Q: A tryptophan sits on a loop beside the target's largely helical binding face. The target is a DUF5082 domain-containing protein from Pseudobutyrivibrio sp. YE44, possibly just one domain of it, and the design is a 63-residue minibinder.

Target sequence: MSEKSDLYDRINQCNSEIATIKTDISSMDGEITICNMKLTSITSYKTDNENYDMSVGDTWRRQLCNMAIVKQKVANQTYSDSITSCEGLITDLQNCISNAWKMVRDLEDEIRRCQDRIAQIEAEEAEAARRAAEAAASAGA

Starting binder: MFFFFSDDLEKLLSLFKVLLEEFEEMDDDDDDDISEEDKKYIELLKKSIETLEDLIERKKKFN

Structure prediction before any mutation:
Amino acid sequence: MSEKSDLYDRINQCNSEIATIKTDISSMDGEITICNMKLTSITSYKTDNENYDMSVGDTWRRQLCNMAIVKQKVANQTYSDSITSCEGLITDLQNCISNAWKMVRDLEDEIRRCQDRIAQIEAEEAEAARRAAEAAASAGA
Amino acid sequence: MFFFFSDDLEKLLSLFKVLLEEFEEMDDDDDDDISEEDKKYIELLKKSIETLEDLIERKKKFN
């Protein structure tokens, strides 16, 4: 099995892996966009929840006990935790994308190394052929 | 439920579902007991639940 054949196989494998990784990056970019839209919605809902207060003169206070006020306060705190969790998801996706691009760059470097080695082998073959042709011309002369 | 709860989103969803149930249980009266502002708050809870369910599903797909 020739070294060049192995090098071409490695290049093809690297290119295939790069294509797969780039598809995954595009998908994660799409998810970040959607998660940001949902984060905007949750942030708006948190604001609306904070503005709904029995002390604002709303008559629904007579329909609820003091335990409802305590639960509203817990919900307001839990919104903050939820926003932090959503931001964490977005950060995790961004880190995955960053790592995926590092993998792509590493694979591109491997392809370059394989291409350099192929060029070196081809230069050696061309030199050998030139020397063989010179030897044959001298013998025929 | 034998899934291990370590996700703040799932905690929040569970809390909102319980809170919505408690408000509906406490305010399960005729329309005279439920103002337009109270109806808006109940709708806010429902929207929050829907958004959280979507975010939880997307987080599962990531993992």

How do they meet?

A: All structures and binding effects here are a model's predictions, not laboratory measurements. The binder's first helix runs along the target from Cys86 past Tyr79 and Lys71 to that tryptophan, Trp60. Its second runs back from the target's Tyr52 past Tyr45 and Lys38 to Cys96. Each variant carries one or two binder replacements and is compared with the incumbent, the best design so far.

Q: What does glutamate 37 to proline do, in the second helix?

A: It is predicted to be tolerated, and the starting design remains the incumbent. Glu37 rests against the target's Tyr52, which proline only grazes, while the binder's Asp38 gains a salt bridge to target Arg61. The lost packing may be minor, or offset.

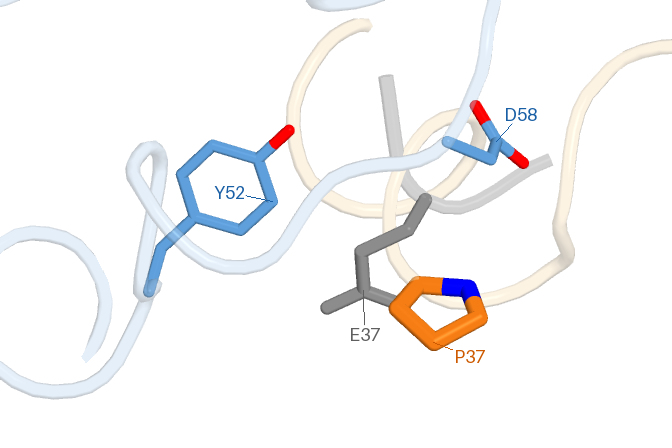
Glutamate 37 to proline near target Tyr52 and Asp58, with the old side chain gray, the new one orange and target residues blue. The close-ups each come from a single predicted structure, whose polar contacts are dashed; some don't hold up in repeat predictions, and the text doesn't count them.

Q: And leucine 44 to methionine, further along that helix?

A: Predicted affinity increases, and Met44 is carried forward. Both side chains lie against the target's Tyr45, Asp48 and Asn49, so the longer, more flexible methionine may simply fit better. Elsewhere, binder Ile34 reaches target Trp60, and polar links form to target Gln63 and Arg61, though the binder's Lys59 leaves target Leu89.

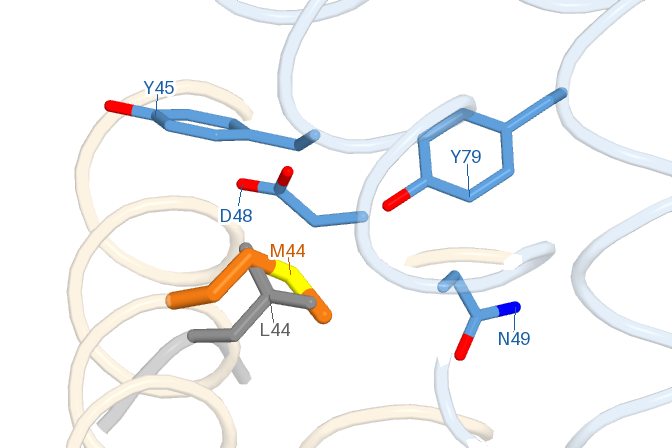
Leucine 44 to methionine, with target Tyr45, Asp48, Asn49 and Tyr79.

Q: What about glutamate 22 to lysine together with tyrosine 41 to phenylalanine?

A: This variant is far less likely to bind, by the model. In the first helix, Glu22 forms a salt bridge with the target's Lys71; lysine brings a like charge and finds no lasting partner. Phe41 keeps the tyrosine's packing against target Asn49, Tyr52 and Met54, but lacks the hydroxyl for its hydrogen bond to Asn49. Either loss could be responsible.

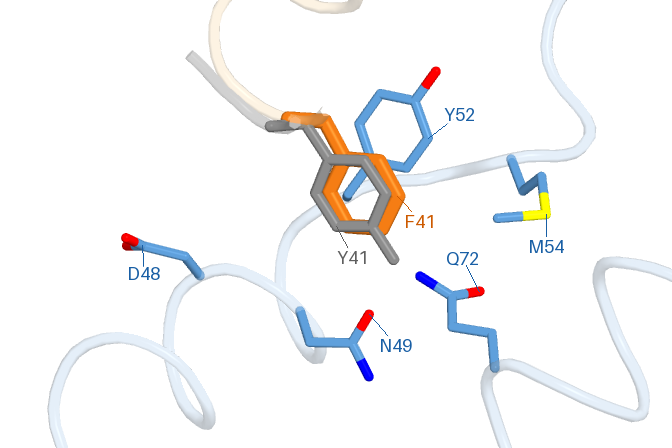
Tyrosine 41 to phenylalanine, with target Asn49, Tyr52 and Met54.

Q: How does threonine 51 to tyrosine fare?

A: Predicted affinity decreases. Thr51, in the second helix, nestles against the target's Lys38 and Ile42. Tyrosine lies against target Ser41 and Tyr45 instead, and the binder shifts position, suggesting that the ring is too bulky for the threonine's place.

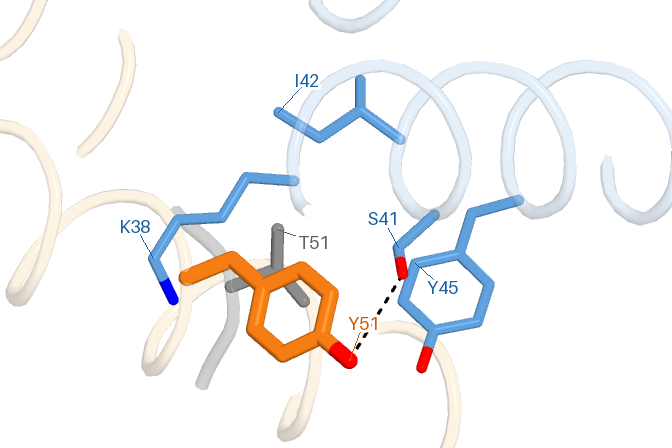
Threonine 51 to tyrosine, with target Lys38, Ser41, Ile42 and Tyr45.

Q: Suppose leucine 12 to isoleucine comes with tyrosine 41 to asparagine?

A: The pair is predicted to be severely damaging, and the model cannot place the binder reliably. In the incumbent, Leu12 of the first helix covers the target's Ala75, Thr78 and Tyr79. Isoleucine branches closer to the backbone, while asparagine gives up the ring that spans target Asn49, Tyr52 and Met54. Their effects cannot be separated.

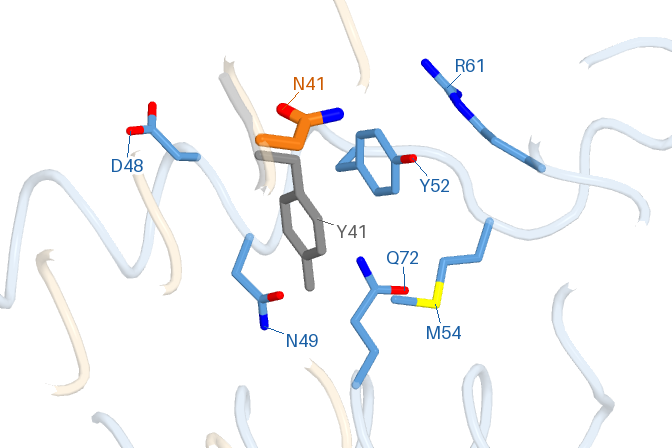
Tyrosine 41 to asparagine, laid onto the earlier design's pose, with target Asn49, Tyr52 and Met54.

Q: And methionine 44 to alanine with leucine 55 to threonine?

A: Predicted affinity decreases sharply, and no dependable arrangement emerges. Met44 lies on the target's Tyr45, Asp48 and Asn49, and Leu55 on its Lys38, Ile42 and Cys86. Shrinking both probably strips too much nonpolar surface from the second helix, though each one's share is unknown.

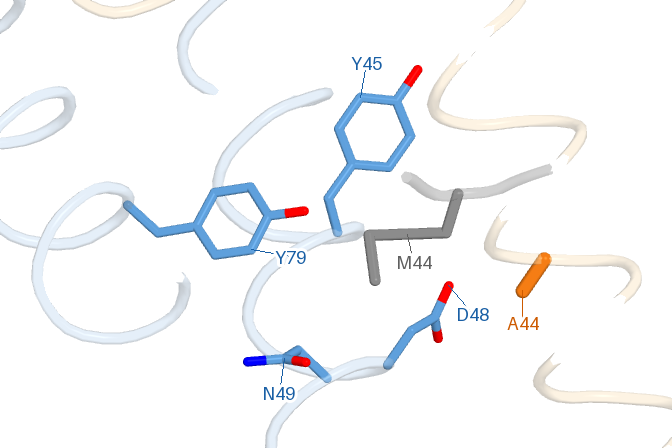
Methionine 44 to alanine, with target Tyr45, Asp48, Asn49 and Tyr79.

Q: What happens with isoleucine 34 to tyrosine, in the loop between the helices?

A: By the model, the variant is less likely to bind. Ile34 touches the target's Trp60, whereas tyrosine settles on the neighbouring Thr59. The polar links to target Gln63 and Arg61 also disappear, so the larger residue may unsettle this end of the interface.

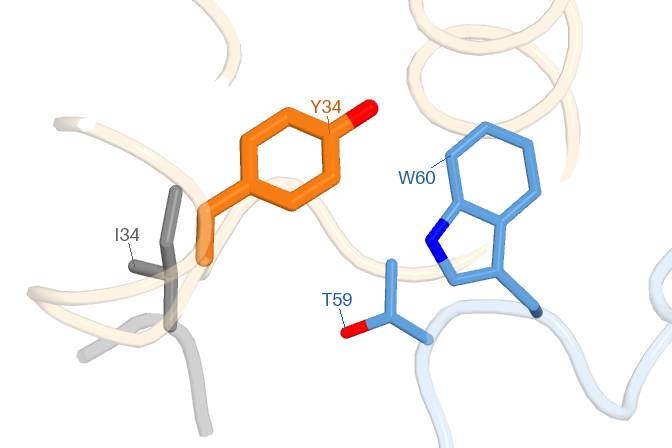
Isoleucine 34 to tyrosine, with target Thr59 and Trp60.

Q: What of aspartate 54 to glutamate, in the second helix?

A: That replacement is predicted to be damaging. Glutamate keeps the salt bridge to the target's Lys38 and adds packing against it, so the contacts do not explain the decline.

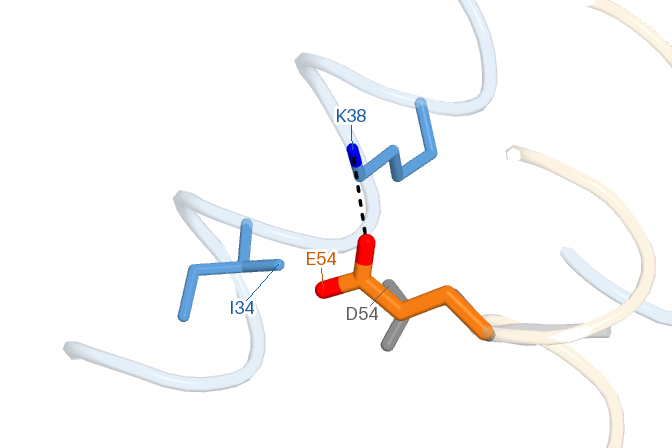
Aspartate 54 to glutamate, with target Ile34 and Lys38.

Q: And lysine 47 to leucine?

A: Predicted affinity is about unchanged, and the incumbent stays. Either side chain leans from the second helix onto the target's Tyr45. The ring presumably needs only a stretch of hydrocarbon, which both supply.

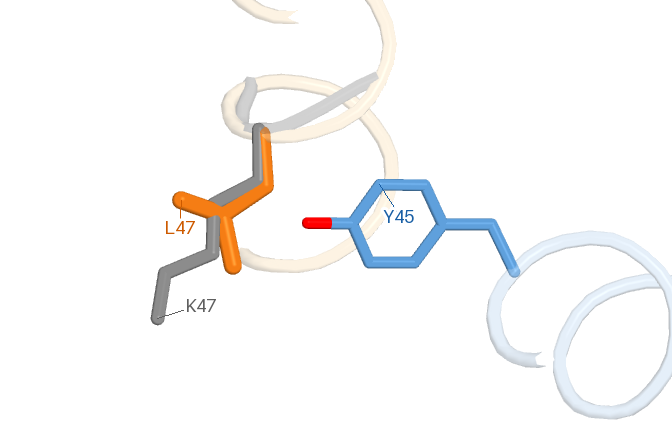
Lysine 47 to leucine, with target Tyr45.

Q: In the first helix, how about aspartate 8 to serine plus leucine 15 to phenylalanine?

A: Together they are predicted to be tolerated, without displacing the incumbent. Serine removes a negative charge beside the target's Asp81 and hydrogen-bonds to the backbone of Asp81 and Ser82. Phe15 keeps the leucine's hold on target Val74 and Ala75 but loses Lys71. A gain and a loss may cancel, or both may be neutral.

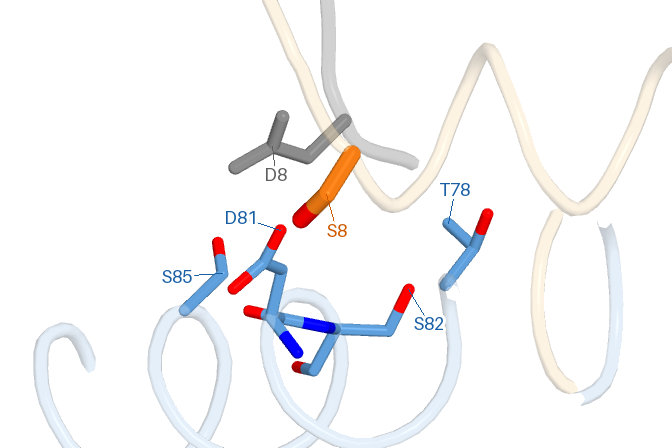
Aspartate 8 to serine, with target Thr78, Asp81, Ser82 and Ser85.

Q: What follows from leucine 19 to valine, in the same helix?

A: Predicted affinity decreases. Leu19 reaches the target's Ala68, while valine touches Lys71 instead. Being shorter and less suited to a helix, valine may fill this spot less well.

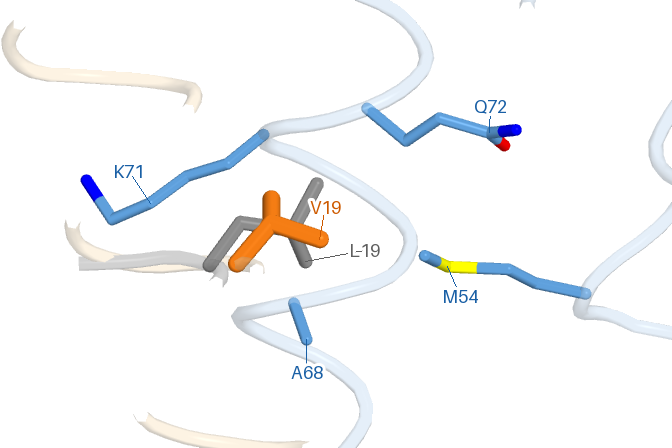
Leucine 19 to valine, with target Met54, Ala68, Lys71 and Gln72.

Q: And tyrosine 41 to glycine?

A: Binding becomes far less likely, by the model, which finds no convincing placement. Glycine offers neither the hydrogen bond to target Asn49 nor the ring against Tyr52 and Met54, and it can loosen a helix. Because this replacement comes alone, it singles out Tyr41 as important, consistent with both earlier pairs that alter it.

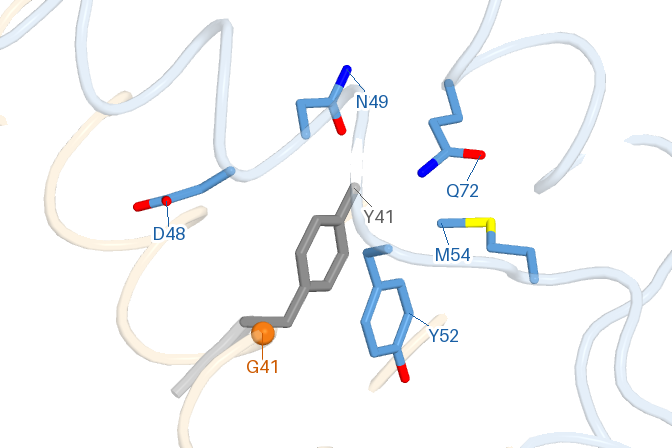
Tyrosine 41 to glycine, laid onto the earlier design's pose, with target Asn49, Tyr52 and Met54.

Q: What about glutamate 22 to glycine with phenylalanine 23 to isoleucine?

A: The combination is predicted to be damaging. Glycine gives up the contact with target Ala68 and the salt bridge to Lys71. Phe23 sits among the target's Tyr52, Met54, Trp60 and Leu64, whereas isoleucine merely brushes Leu64, and the binder shifts. Emptying that hydrophobic cluster is a plausible cause, but the glycine may contribute.

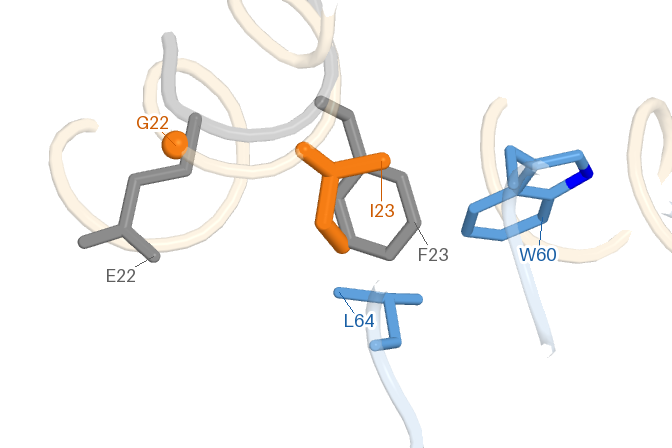
Phenylalanine 23 to isoleucine and glutamate 22 to glycine, with the old binder laid onto the new pose beside target Trp60 and Leu64.

Q: How does aspartate 8 to leucine turn out?

A: Predicted affinity decreases steeply. Leucine removes the like charge beside target Asp81 and rests on Asp81 and Ser82, while the binder's Phe62 loses target Leu89. Since the serine variant is tolerated, the charge itself seems dispensable. This polar patch may reject a greasy side chain, although the contacts hardly account for so large a drop.

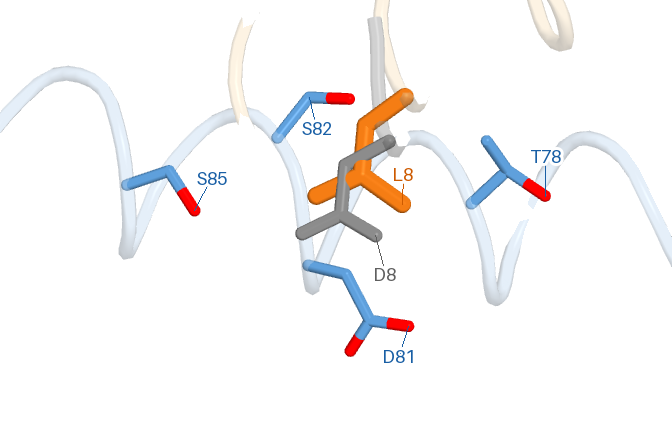
Aspartate 8 to leucine, with target Thr78, Asp81, Ser82 and Ser85.

Q: And leucine 9 to phenylalanine with leucine 12 to alanine?

A: This variant is more likely to bind, by the model, and becomes the incumbent. Leu9 touches the target's Ser82, while phenylalanine extends to Ser85 and Cys86. Ala12 gives up most of the leucine's packing, only skimming target Thr78 and Ser82. The binder's Asp8 also gains a hydrogen bond to target Ser85. Enlarging one residue while shrinking another a turn away may reseat the helix, but neither can be credited alone.

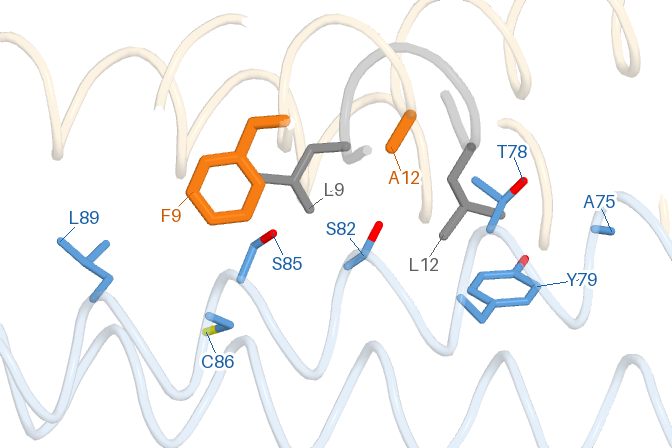
Leucine 12 to alanine and leucine 9 to phenylalanine, with target Thr78, Tyr79, Ser82, Ser85 and Cys86.

Q: What does glutamate 22 to methionine do?

A: It is predicted to be advantageous, and Met22 joins the incumbent. The salt bridge to target Lys71 goes, but methionine lies along Met67, Ala68 and Lys71, and the binder's Leu15 and Val18 regain contact with that lysine. Nonpolar coverage seems worth more here than the charge pair. The earlier lysine and glycine keep neither.

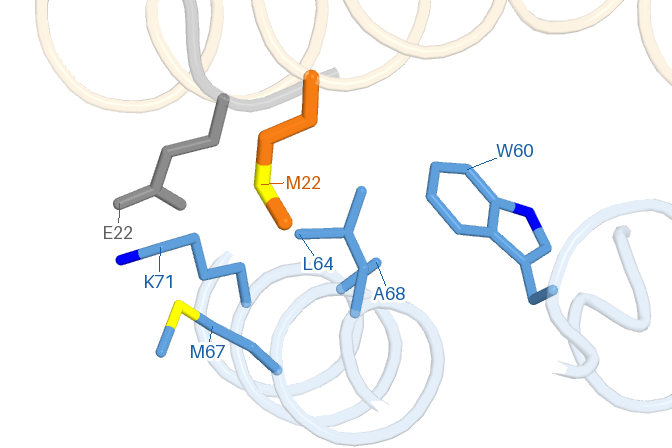
Glutamate 22 to methionine, with target Leu64, Met67, Ala68 and Lys71.

Q: And phenylalanine 62 to methionine, at the end of the second helix?

A: The variant is about as likely to bind, by the model, so Phe62 stays. The ring covers the target's Leu89, Asp92, Leu93 and Cys96, while methionine retains just the leucines. Those may be what matters, though new packing elsewhere, including binder Phe9 on Leu89, could compensate.

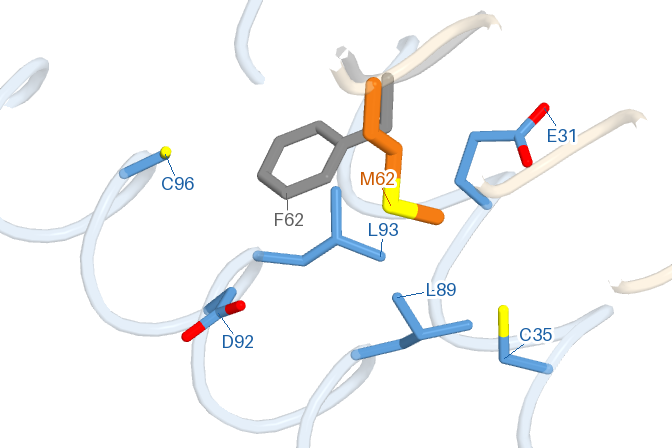
Phenylalanine 62 to methionine, with target Leu89, Asp92, Leu93 and Cys96.

Q: What about serine 6 to alanine with lysine 11 to arginine?

A: Predicted affinity holds roughly level, and neither replacement is kept. Ser6, in the loop before the first helix, hydrogen-bonds to the target's Ser85, which alanine cannot do. Arginine forms a salt bridge to target Asp81, where Lys11 has no regular partner. One polar link may be standing in for the other.

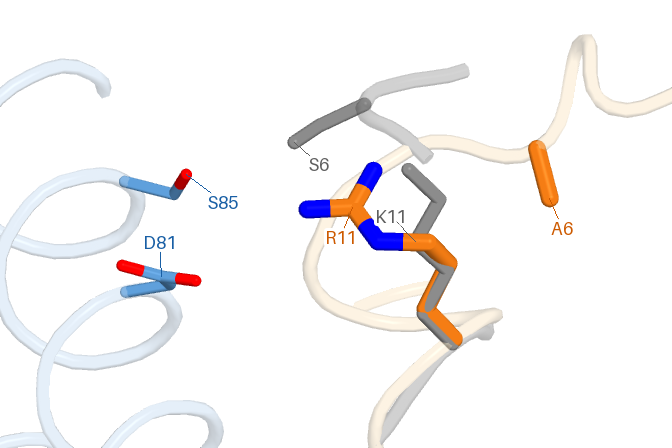
Lysine 11 to arginine and serine 6 to alanine, with target Asp81 and Ser85.

Q: And phenylalanine 9 to leucine?

A: Predicted affinity decreases. Leucine keeps the target's Ser82 and Ser85 but falls short of Cys86, which the binder's Leu55 also loses. With Ala12 in place, then, the ring is favored, probably for its reach. Whether Ala12 helps by itself remains open.

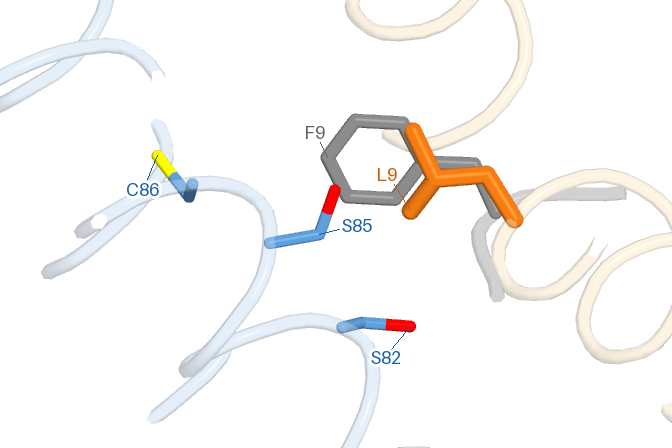
Phenylalanine 9 to leucine, with target Ser82, Ser85 and Cys86.

Q: Which design comes out best overall?

A: The one carrying Phe9, Ala12, Met22 and Met44. By the model it is far more likely to bind than the start, and its interface is predicted with confidence.

Final binder: MFFFFSDDFEKALSLFKVLLEMFEEMDDDDDDDISEEDKKYIEMLKKSIETLEDLIERKKKFN

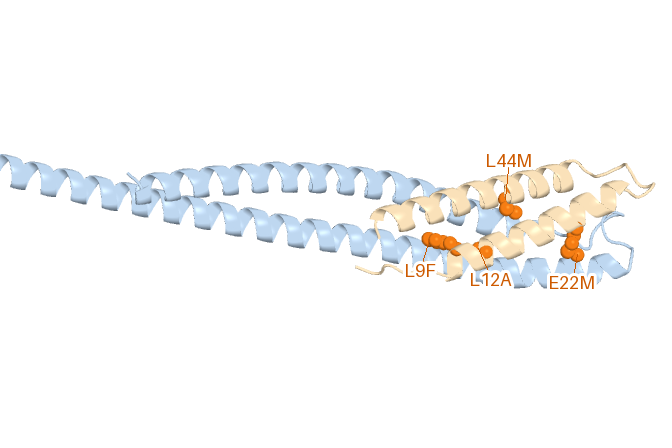
The whole final complex, with the target pale blue, the binder pale orange and the side chains that differ from the start as orange spheres.

Q: So what does this target want from a binder?

A: The predictions favor well-fitted nonpolar side chains along both helices, with some polar anchors. On the first helix, that means phenylalanine at 9 reaching the target's Cys86, paired with alanine at 12, then leucine at 19 and methionine at 22 around the target's Lys71. On the second, they favor tyrosine at 41 against target Asn49 and Tyr52, methionine at 44 beside Tyr45, compact threonine at 51 and aspartate at 54 facing Lys38. Binder Phe23, by the target's Trp60, and binder Leu55 also look worth keeping, though each is changed only as part of a pair.

There is latitude at binder position 47, which accepts lysine or leucine, at 62, which accepts phenylalanine or methionine, and at 37. The predictions argue against leucine at 8, where small polar residues fare better, against tyrosine at 34 or 51, and against shortening Leu19, lengthening Asp54 or replacing Tyr41. Nor does a salt bridge guarantee a gain: beside the target's Lys71, broader nonpolar packing is predicted to serve better.